Student: The target is a bacterial DUF4258 domain-containing protein: MIQKSIEQYEVVESIMSGEIIEEYPQDKYSPSCLIYGKTRAGRELHVQVSLPPKVVVITTYPPNPDEWIDGRIRRPK

The starting design is a 73-residue minibinder: PLLEEREVERMREEAFREAERRMDAASSYEEKARIIKRFMSRIREIARRAGLDSKFVRKGLAALIRQMAKASA

The predicted pose of the binder on its target:
Amino acid sequence: MIQKSIEQYEVVESIMSGEIIEEYPQDKYSPSCLIYGKTRAGRELHVQVSLPPKVVVITTYPPNPDEWIDGRIRRPK
Amino acid sequence: PLLEEREVERMREEAFREAERRMDAASSYEEKARIIKRFMSRIREIARRAGLDSKFVRKGLAALIRQMAKASA
């Protein structure tokens, strides 16, 4: 249990400062994208959001370095 | 010939401001969806004419997401 909970303000900060690093247009529930962002405190977050005009947060988590290079590039298997 | 970087930036900014203005006037989900589709179509056209990749299109989409997330805050 190393990961701390993520507050709503942290998600908003990450979206406002972030960039889209992956897109999931074929998501069977809702088309979405993955945003990489940093909170004002410097915490790195991934935020998955549904595409406009809906724009709903689907999930959020700190990027796992075993799966991501610098939080942006998915590592090959 | 490909569009120059400053013209690309100007065209992108114009497209976004138009979408923002129309979104402010929109009253229904369907209106907003049409505005977004038009905006994204213009962004993709700019990218195609300028020889830019998906990163440019993603930036346009991200700007739209930020604007909509801010409006709901």

Where do they meet?

Tutor: At a largely hydrophobic patch that includes the target's Ile15 and Met16 on a helix, Ile20 and Val49 on strands, and Pro52, Pro53 and Val55 in a loop, with acidic Glu23 alongside. The binder's third helix makes most of the contacts, while its second helix rests against the prolines. All these structures come from models, and every effect on binding is computed from them rather than measured.

Each mutant of the binder is built on, and compared with, the best design so far, which we call the reference.

Student: Good or bad for binding: lysine 32 to tyrosine with isoleucine 65 to leucine?

Tutor: Very bad, by prediction. In the reference, Lys32 on helix 2 grazes the target's Pro53, and Ile65 on helix 3 sits against its Val49 and Pro52. The mutant has no reliable bound arrangement, so neither mutation can be singled out.

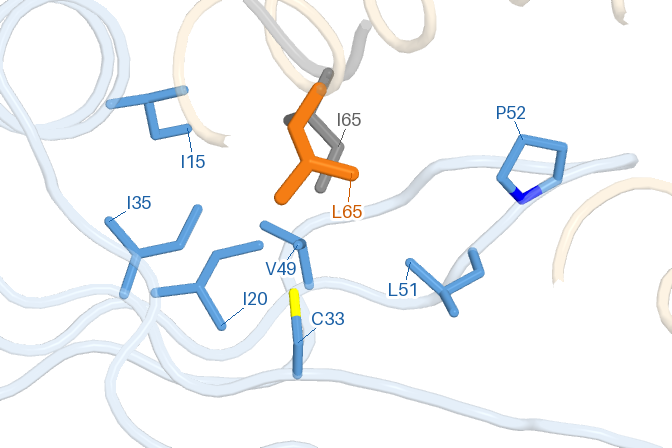
Isoleucine 65 to leucine, with the old side chain gray, the new one orange and target residues, including Val49 and Pro52, blue. These views use one predicted model apiece and draw its polar contacts as dashes; only those that persist from model to model count as bonds in the text.

Student: Suppose we change arginine 58 to glutamate and arginine 66 to methionine. Is that an upgrade?

Tutor: No, a large predicted downgrade. Both arginines are on helix 3. Arg58 forms a salt bridge with the target's Glu23 and a hydrogen bond to its Ile21 backbone, while Arg66 bonds to its Gly18 backbone. Glutamate may repel Glu23, and methionine's side chain cannot donate a hydrogen bond, which could explain why no convincing complex emerges.

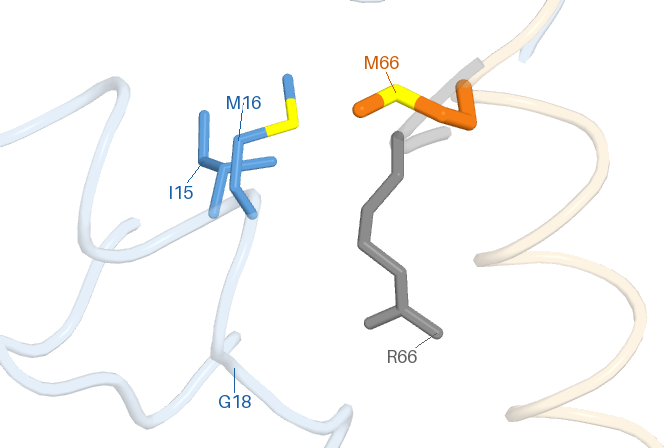
Arginine 66 to methionine, overlaid on the reference pose beside target Ile15, Met16 and Gly18.

Student: Is isoleucine 65 to phenylalanine neutral for binding?

Tutor: No, it's predicted to be highly detrimental. This mutation alone leaves the binder's placement uncertain. The space beside the target's Val49 and Pro52 probably suits isoleucine's branched shape better than a broad ring, and a need for that shape would also fit the leucine mutant.

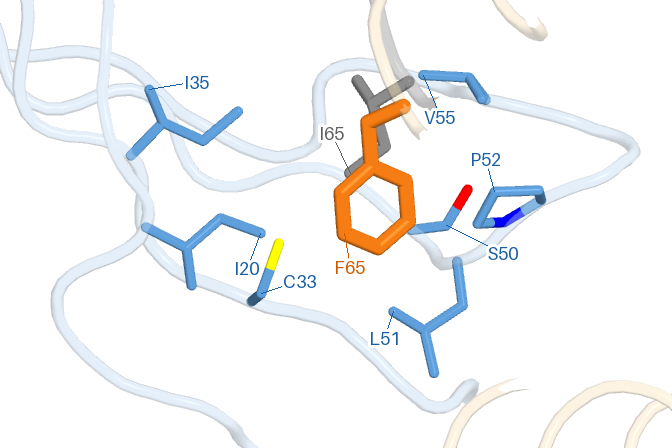
Isoleucine 65 to phenylalanine among target Ile20, Ile35, Pro52 and Val55.

Student: How does lysine 32 to threonine with arginine 58 to lysine affect recognition of the target?

Tutor: Modelled recognition suffers badly, and no dependable pose remains. Lysine keeps the charge at 58 but lacks arginine's flat, branched tip, which may help it reach both the target's Glu23 and its backbone. Losing Lys32's light touch on target Pro53 could also contribute.

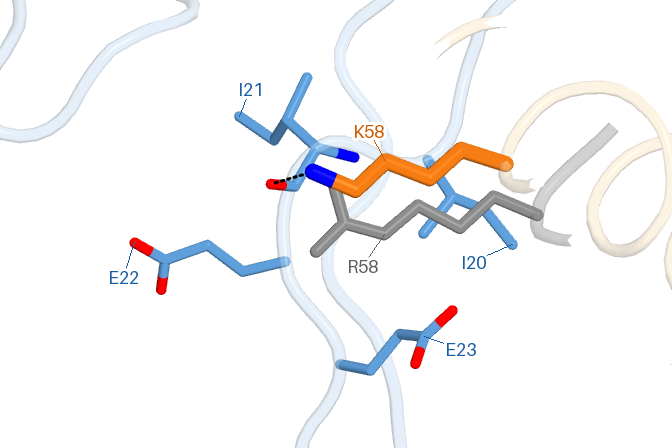
Arginine 58 to lysine beside target Ile20, Ile21 and Glu23.

Student: With arginine 66 to methionine and lysine 70 to leucine, does the mutant bind less well than the reference?

Tutor: Yes, it's expected to bind far less well. Both original residues lie against the target's Met16, so hydrophobic replacements might seem suitable. However, Arg66 also hydrogen-bonds to the target's backbone. Losing that bond is a plausible cost, though the mutant's placement is too uncertain to tell.

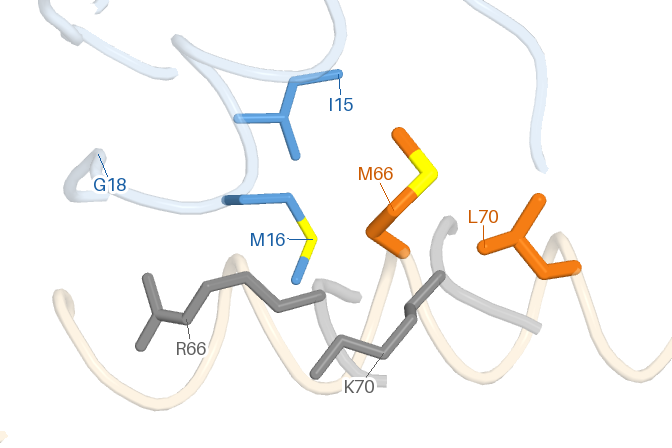
Arginine 66 to methionine and lysine 70 to leucine near target Ile15, Met16 and Gly18.

Student: True or false: leucine 61 to valine changes binding very little.

Tutor: False; predicted binding deteriorates sharply. From helix 3, Leu61 spans the target's Ile20 and Pro52. Valine is also hydrophobic but may be too short to connect them, and the mutant cannot be placed with confidence. The starting design is still the reference.

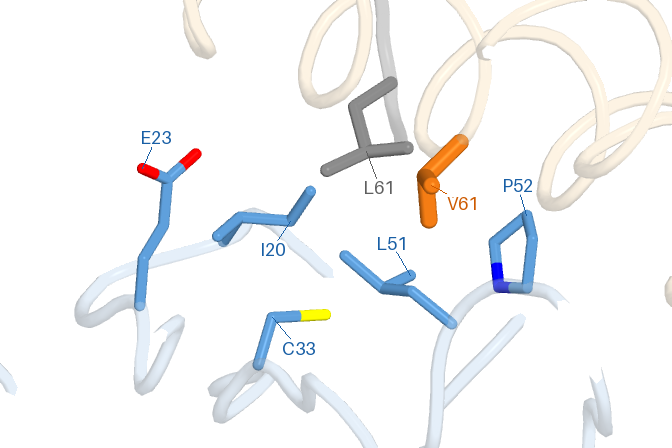
Leucine 61 to valine near target Ile20, Leu51 and Pro52.

Student: Good or bad: alanine 62 to leucine with methionine 68 to alanine?

Tutor: Very good, according to the prediction, and both are carried into the new reference. On helix 3, Leu62 keeps alanine's contact with target Ile20 while offering more hydrophobic surface. Ala68 still meets target Val55 but gives up methionine's contacts with the prolines.

The binder's arginines also gain hydrogen bonds to the target's backbone, Arg58 at Ile20 and Arg66 at Ile15 and Met16. Adding bulk in one place and removing it in another may seat the helix better, but the credit belongs to the pair.

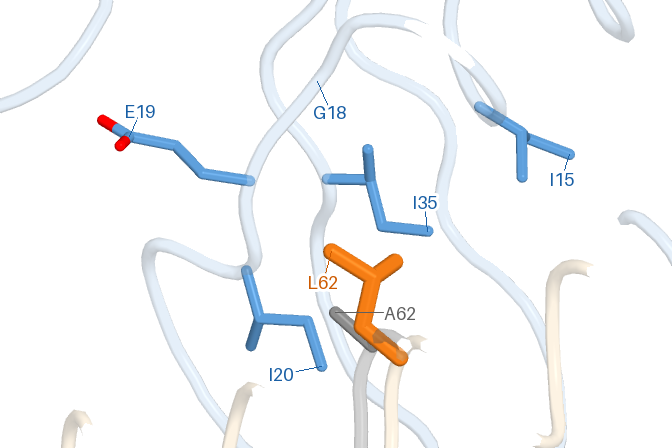
Alanine 62 to leucine near target Ile15, Ile20 and Ile35.

Student: Would lysine 32 to tryptophan with arginine 58 to tyrosine be an upgrade?

Tutor: No, a steep downgrade in the model. Tyrosine cannot replace Arg58's salt bridge to target Glu23, and tryptophan adds considerable bulk where lysine only brushes target Pro53. Either could be responsible, as there is no trustworthy pose to inspect.

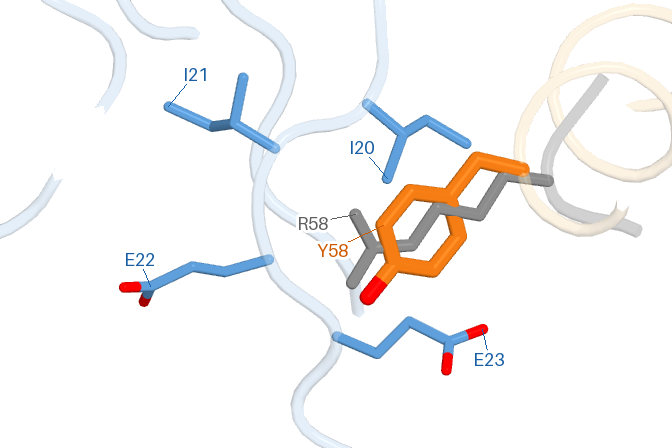
Arginine 58 to tyrosine beside target Ile20, Ile21 and Glu23.

Student: Is isoleucine 36 to histidine with leucine 64 to phenylalanine a neutral change?

Tutor: No, it's computed to be very harmful. On helix 2, Ile36 covers the target's Pro52 and Pro53, whereas histidine meets only Pro52. On helix 3, Phe64 keeps leucine's contact with that same proline. A new backbone hydrogen bond from binder Ser72 to target Gln8 doesn't rescue the mutant. The rings may fit poorly against the loop, but the contacts leave the cause unclear.

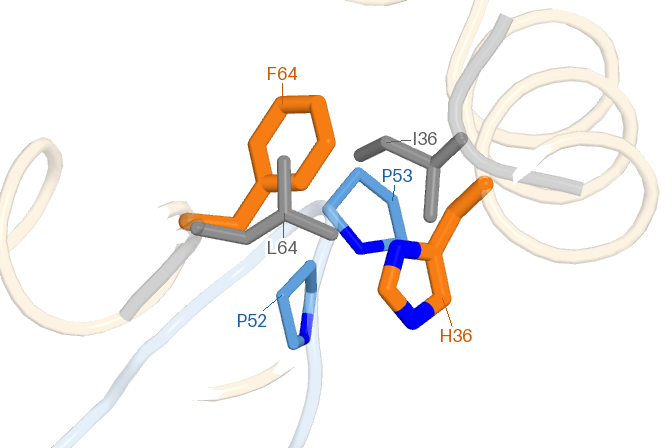
Isoleucine 36 to histidine and leucine 64 to phenylalanine at target Pro52 and Pro53.

Student: I wonder what leucine 61 to phenylalanine with alanine 69 to valine does to recognition.

Tutor: Predicted recognition suffers greatly. Leu61 nestles against the target's Ile20, Leu51 and Pro52, while phenylalanine only skims the first two. Further along helix 3, Val69 extends alanine's contact with target Ile15 to Val12 and Met16, although binder Arg66 stops leaning on Ile15. Poor fit at 61 probably outweighs anything gained at 69.

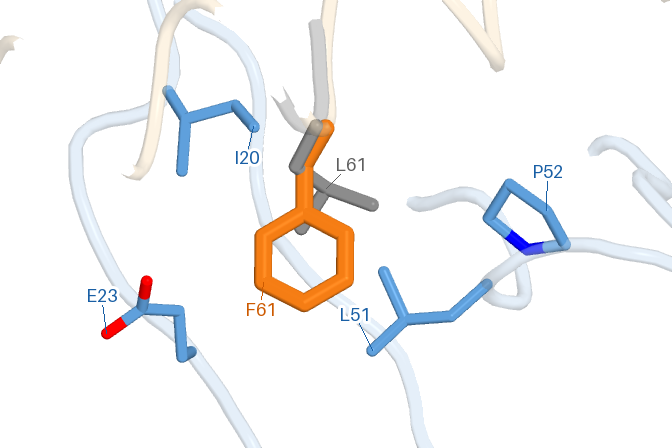
Leucine 61 to phenylalanine near target Ile20, Leu51 and Pro52.

Student: Does the mutant with alanine 69 to isoleucine and alanine 73 to glutamine bind less well than the reference?

Tutor: No, it's predicted to bind better, and it becomes the reference. Where alanine reaches only target Ile15, Ile69 also covers Val12, Met16 and Val55. Gln73, at the binder's tip, gains a faint contact with target Val12, and binder Arg66 again loses its packing against target Ile15. Filling the hydrophobic patch from 69 is the likelier benefit, though the mutations aren't separated.

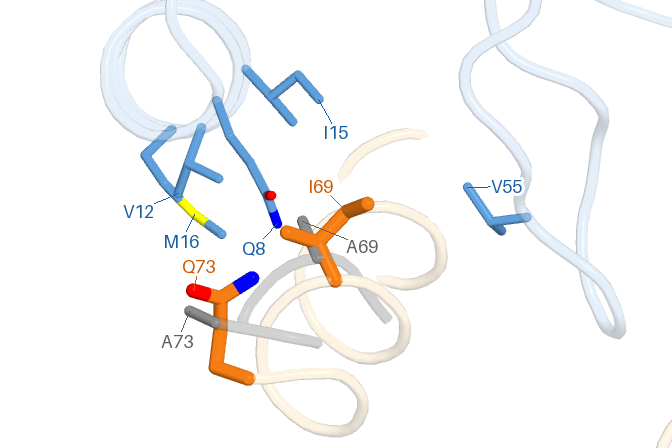
Alanine 69 to isoleucine and alanine 73 to glutamine near target Val12, Ile15, Met16 and Val55.

Student: True or false: lysine 32 to isoleucine with leucine 62 to tyrosine makes little difference.

Tutor: False; computed binding falls steeply. In this reference, Lys32 rests on target Pro53 and Leu62 on target Ile20, but the mutant has no well-defined placement. Tyrosine might be too large at 62, or isoleucine might sit poorly by the proline.

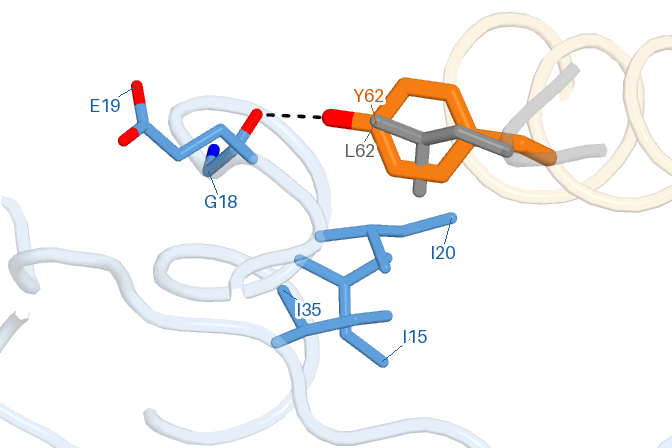
Leucine 62 to tyrosine near target Ile15, Gly18 and Ile20.

Student: Good or bad for binding: valine 8 to alanine?

Tutor: Good, in the prediction, so Ala8 joins the reference. This position is on helix 1, and neither side chain makes steady contact with the target, so the interface doesn't explain the gain. Alanine favors helices more than valine does and might steady the binder's fold.

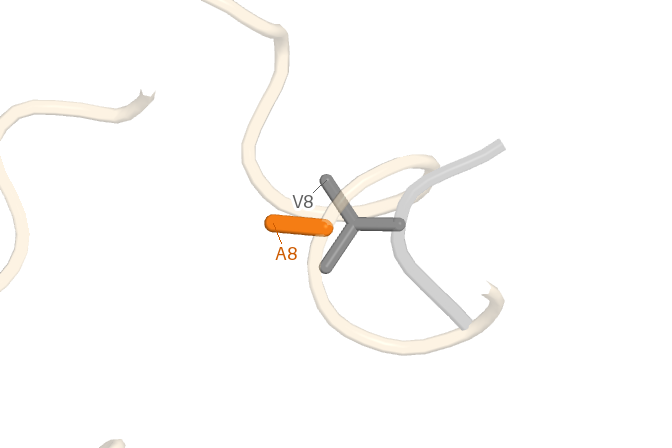
Valine 8 to alanine, with no target residue close enough to draw.

Student: Suppose we take arginine 58 to phenylalanine and isoleucine 69 to glycine. An upgrade?

Tutor: No, a major predicted downgrade, with no credible bound pose. Phenylalanine has no charge to pair with target Glu23. Glycine removes the side chain covering the patch around target Ile15 and tends to loosen helices, so helix 3 may lose its hold in both places.

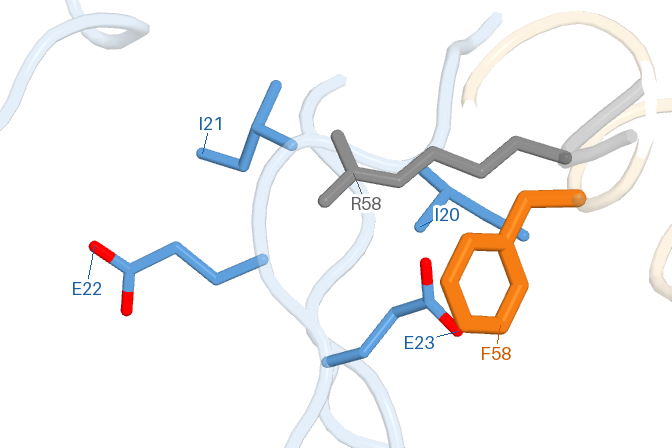
Arginine 58 to phenylalanine, overlaid on the reference pose beside target Ile20 and Glu23.

Student: Is isoleucine 36 to leucine with glutamine 73 to isoleucine neutral?

Tutor: No, it's expected to be detrimental. Leu36 keeps target Pro52 but loses Pro53, while Ile73, like glutamine, hardly reaches target Val12. Elsewhere, binder Leu62 gains target Ile35, but binder Leu64 and Ile69 lose target Pro52 and Val12 respectively. That suggests a less favorable seating of the binder.

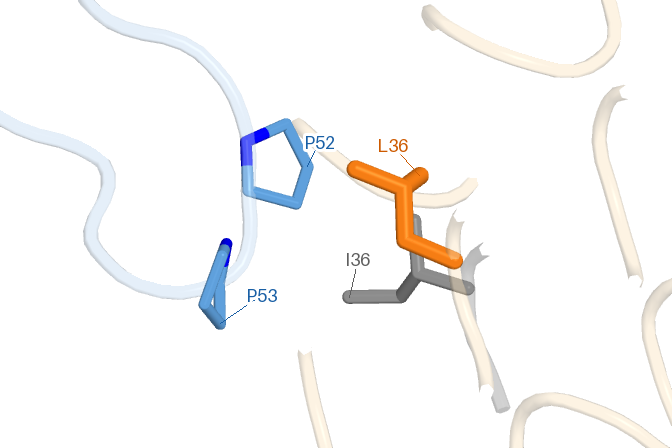
Isoleucine 36 to leucine beside target Pro52 and Pro53.

Student: What happens to recognition with leucine 61 to histidine and isoleucine 69 to asparagine?

Tutor: It suffers severely in the model. Firm packing gives way to glancing contacts, His61 with the target's Ile20, Glu23 and Leu51, and Asn69 with its Val12 and Ile15. Polar side chains are costly to take out of water, and these mostly hydrophobic surfaces probably offer little in return.

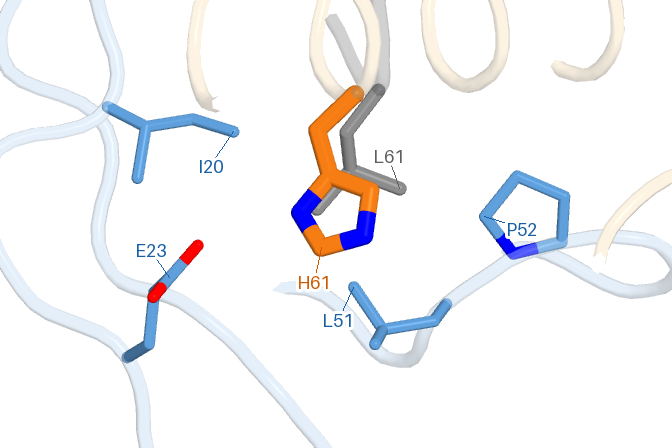
Leucine 61 to histidine near target Ile20, Glu23, Leu51 and Pro52.

Student: Does alanine 25 to arginine with lysine 70 to arginine weaken binding?

Tutor: No, predicted binding is about the same, and the reference stays. Position 25, on helix 1, has no lasting target contact either way. Arg70 touches target Met16 more lightly than lysine does, which suggests that close packing there matters little.

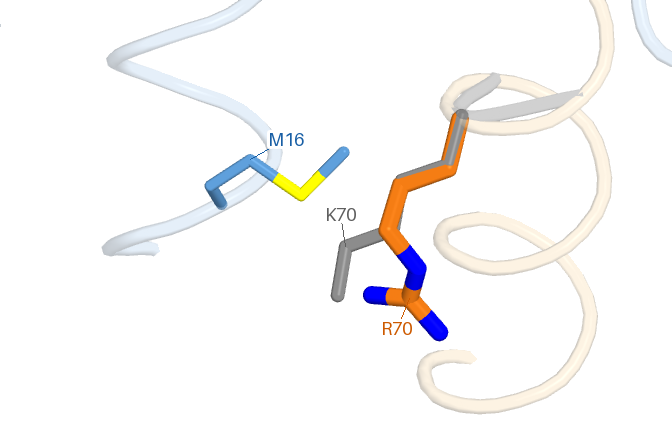
Lysine 70 to arginine beside target Met16.

Student: True or false: isoleucine 36 to serine changes binding very little.

Tutor: True, as modelled, and the reference keeps isoleucine. Serine retains target Pro52 and loses Pro53, just as histidine and leucine do. Losing that contact is therefore unlikely to explain those earlier mutants by itself; side-chain shape or their accompanying mutations may matter more.

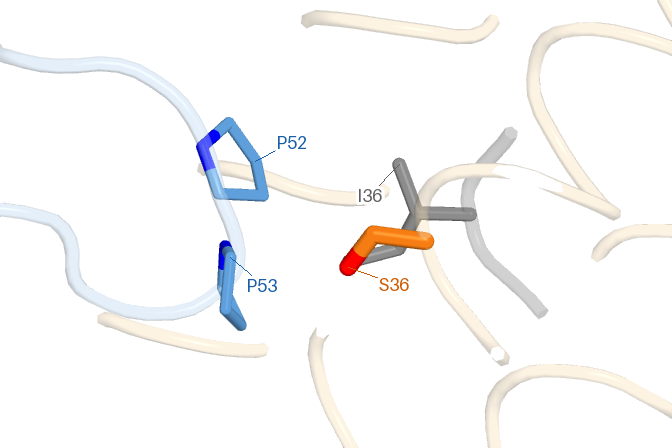
Isoleucine 36 to serine beside target Pro52 and Pro53.

Student: Good or bad: arginine 58 to leucine with leucine 62 to tyrosine?

Tutor: Very bad for predicted binding. Leu58 still touches target Glu23 but loses the salt bridge and the contact with target Ile20. Tyr62 keeps Ile20, adds packing against the target's Ile15 and Gly18, and hydrogen-bonds to its backbone at Ile15, Met16 and Gly18. Binder Arg66 loses its bonds to those very residues, so tyrosine seems to displace an existing partner.

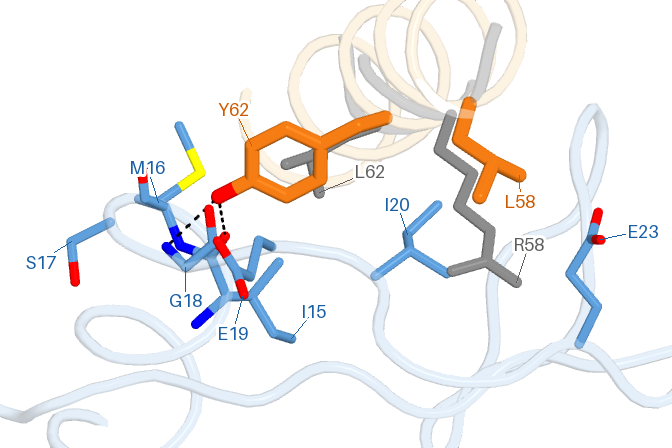
Leucine 62 to tyrosine and arginine 58 to leucine near target Ile15, Met16, Gly18, Ile20 and Glu23.

Student: Which design comes out best overall?

Tutor: The one combining valine 8 to alanine, alanine 62 to leucine, methionine 68 to alanine, alanine 69 to isoleucine and alanine 73 to glutamine. Its interface is modelled with confidence, and it is predicted to bind far better than the start.

Its sequence is: PLLEEREAERMREEAFREAERRMDAASSYEEKARIIKRFMSRIREIARRAGLDSKFVRKGLLALIRQAIKASQ

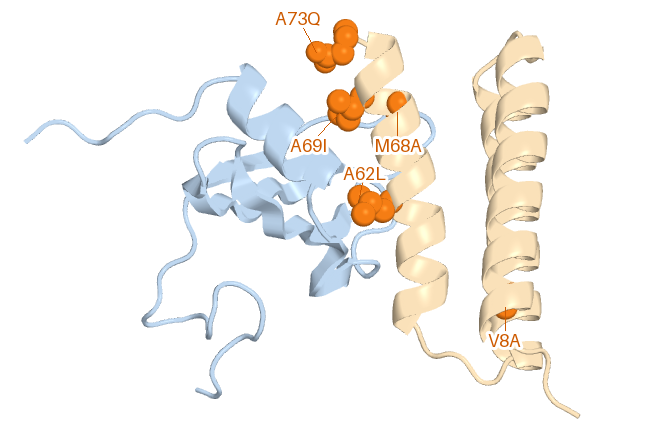
The whole final complex, with the target pale blue, the binder pale orange and side chains that differ from the start as orange spheres.

Student: What does this target want from a binder?

Tutor: The predictions favor a helix with a closely fitted hydrophobic face. That means Leu61 against the target's Ile20, Leu51 and Pro52, Ile65 against its Val49, Pro52 and Val55, and Ile69 over its Val12, Ile15, Met16 and Val55. Leucine at 62 paired with a small alanine at 68 suits that face, and Ala8 helps away from the interface.

They also favor keeping Arg58 for the salt bridge to target Glu23, and Arg66 for hydrogen bonds to the target's backbone, although neither is mutated alone. Binder position 36 tolerates serine, and 70 appears to accept arginine.

They argue against shortening Leu61 or putting phenylalanine at 65. With less certainty, because the mutations come in pairs, they also disfavor rings at 61, glycine or asparagine at 69, and a tyrosine at 62 that competes with Arg66.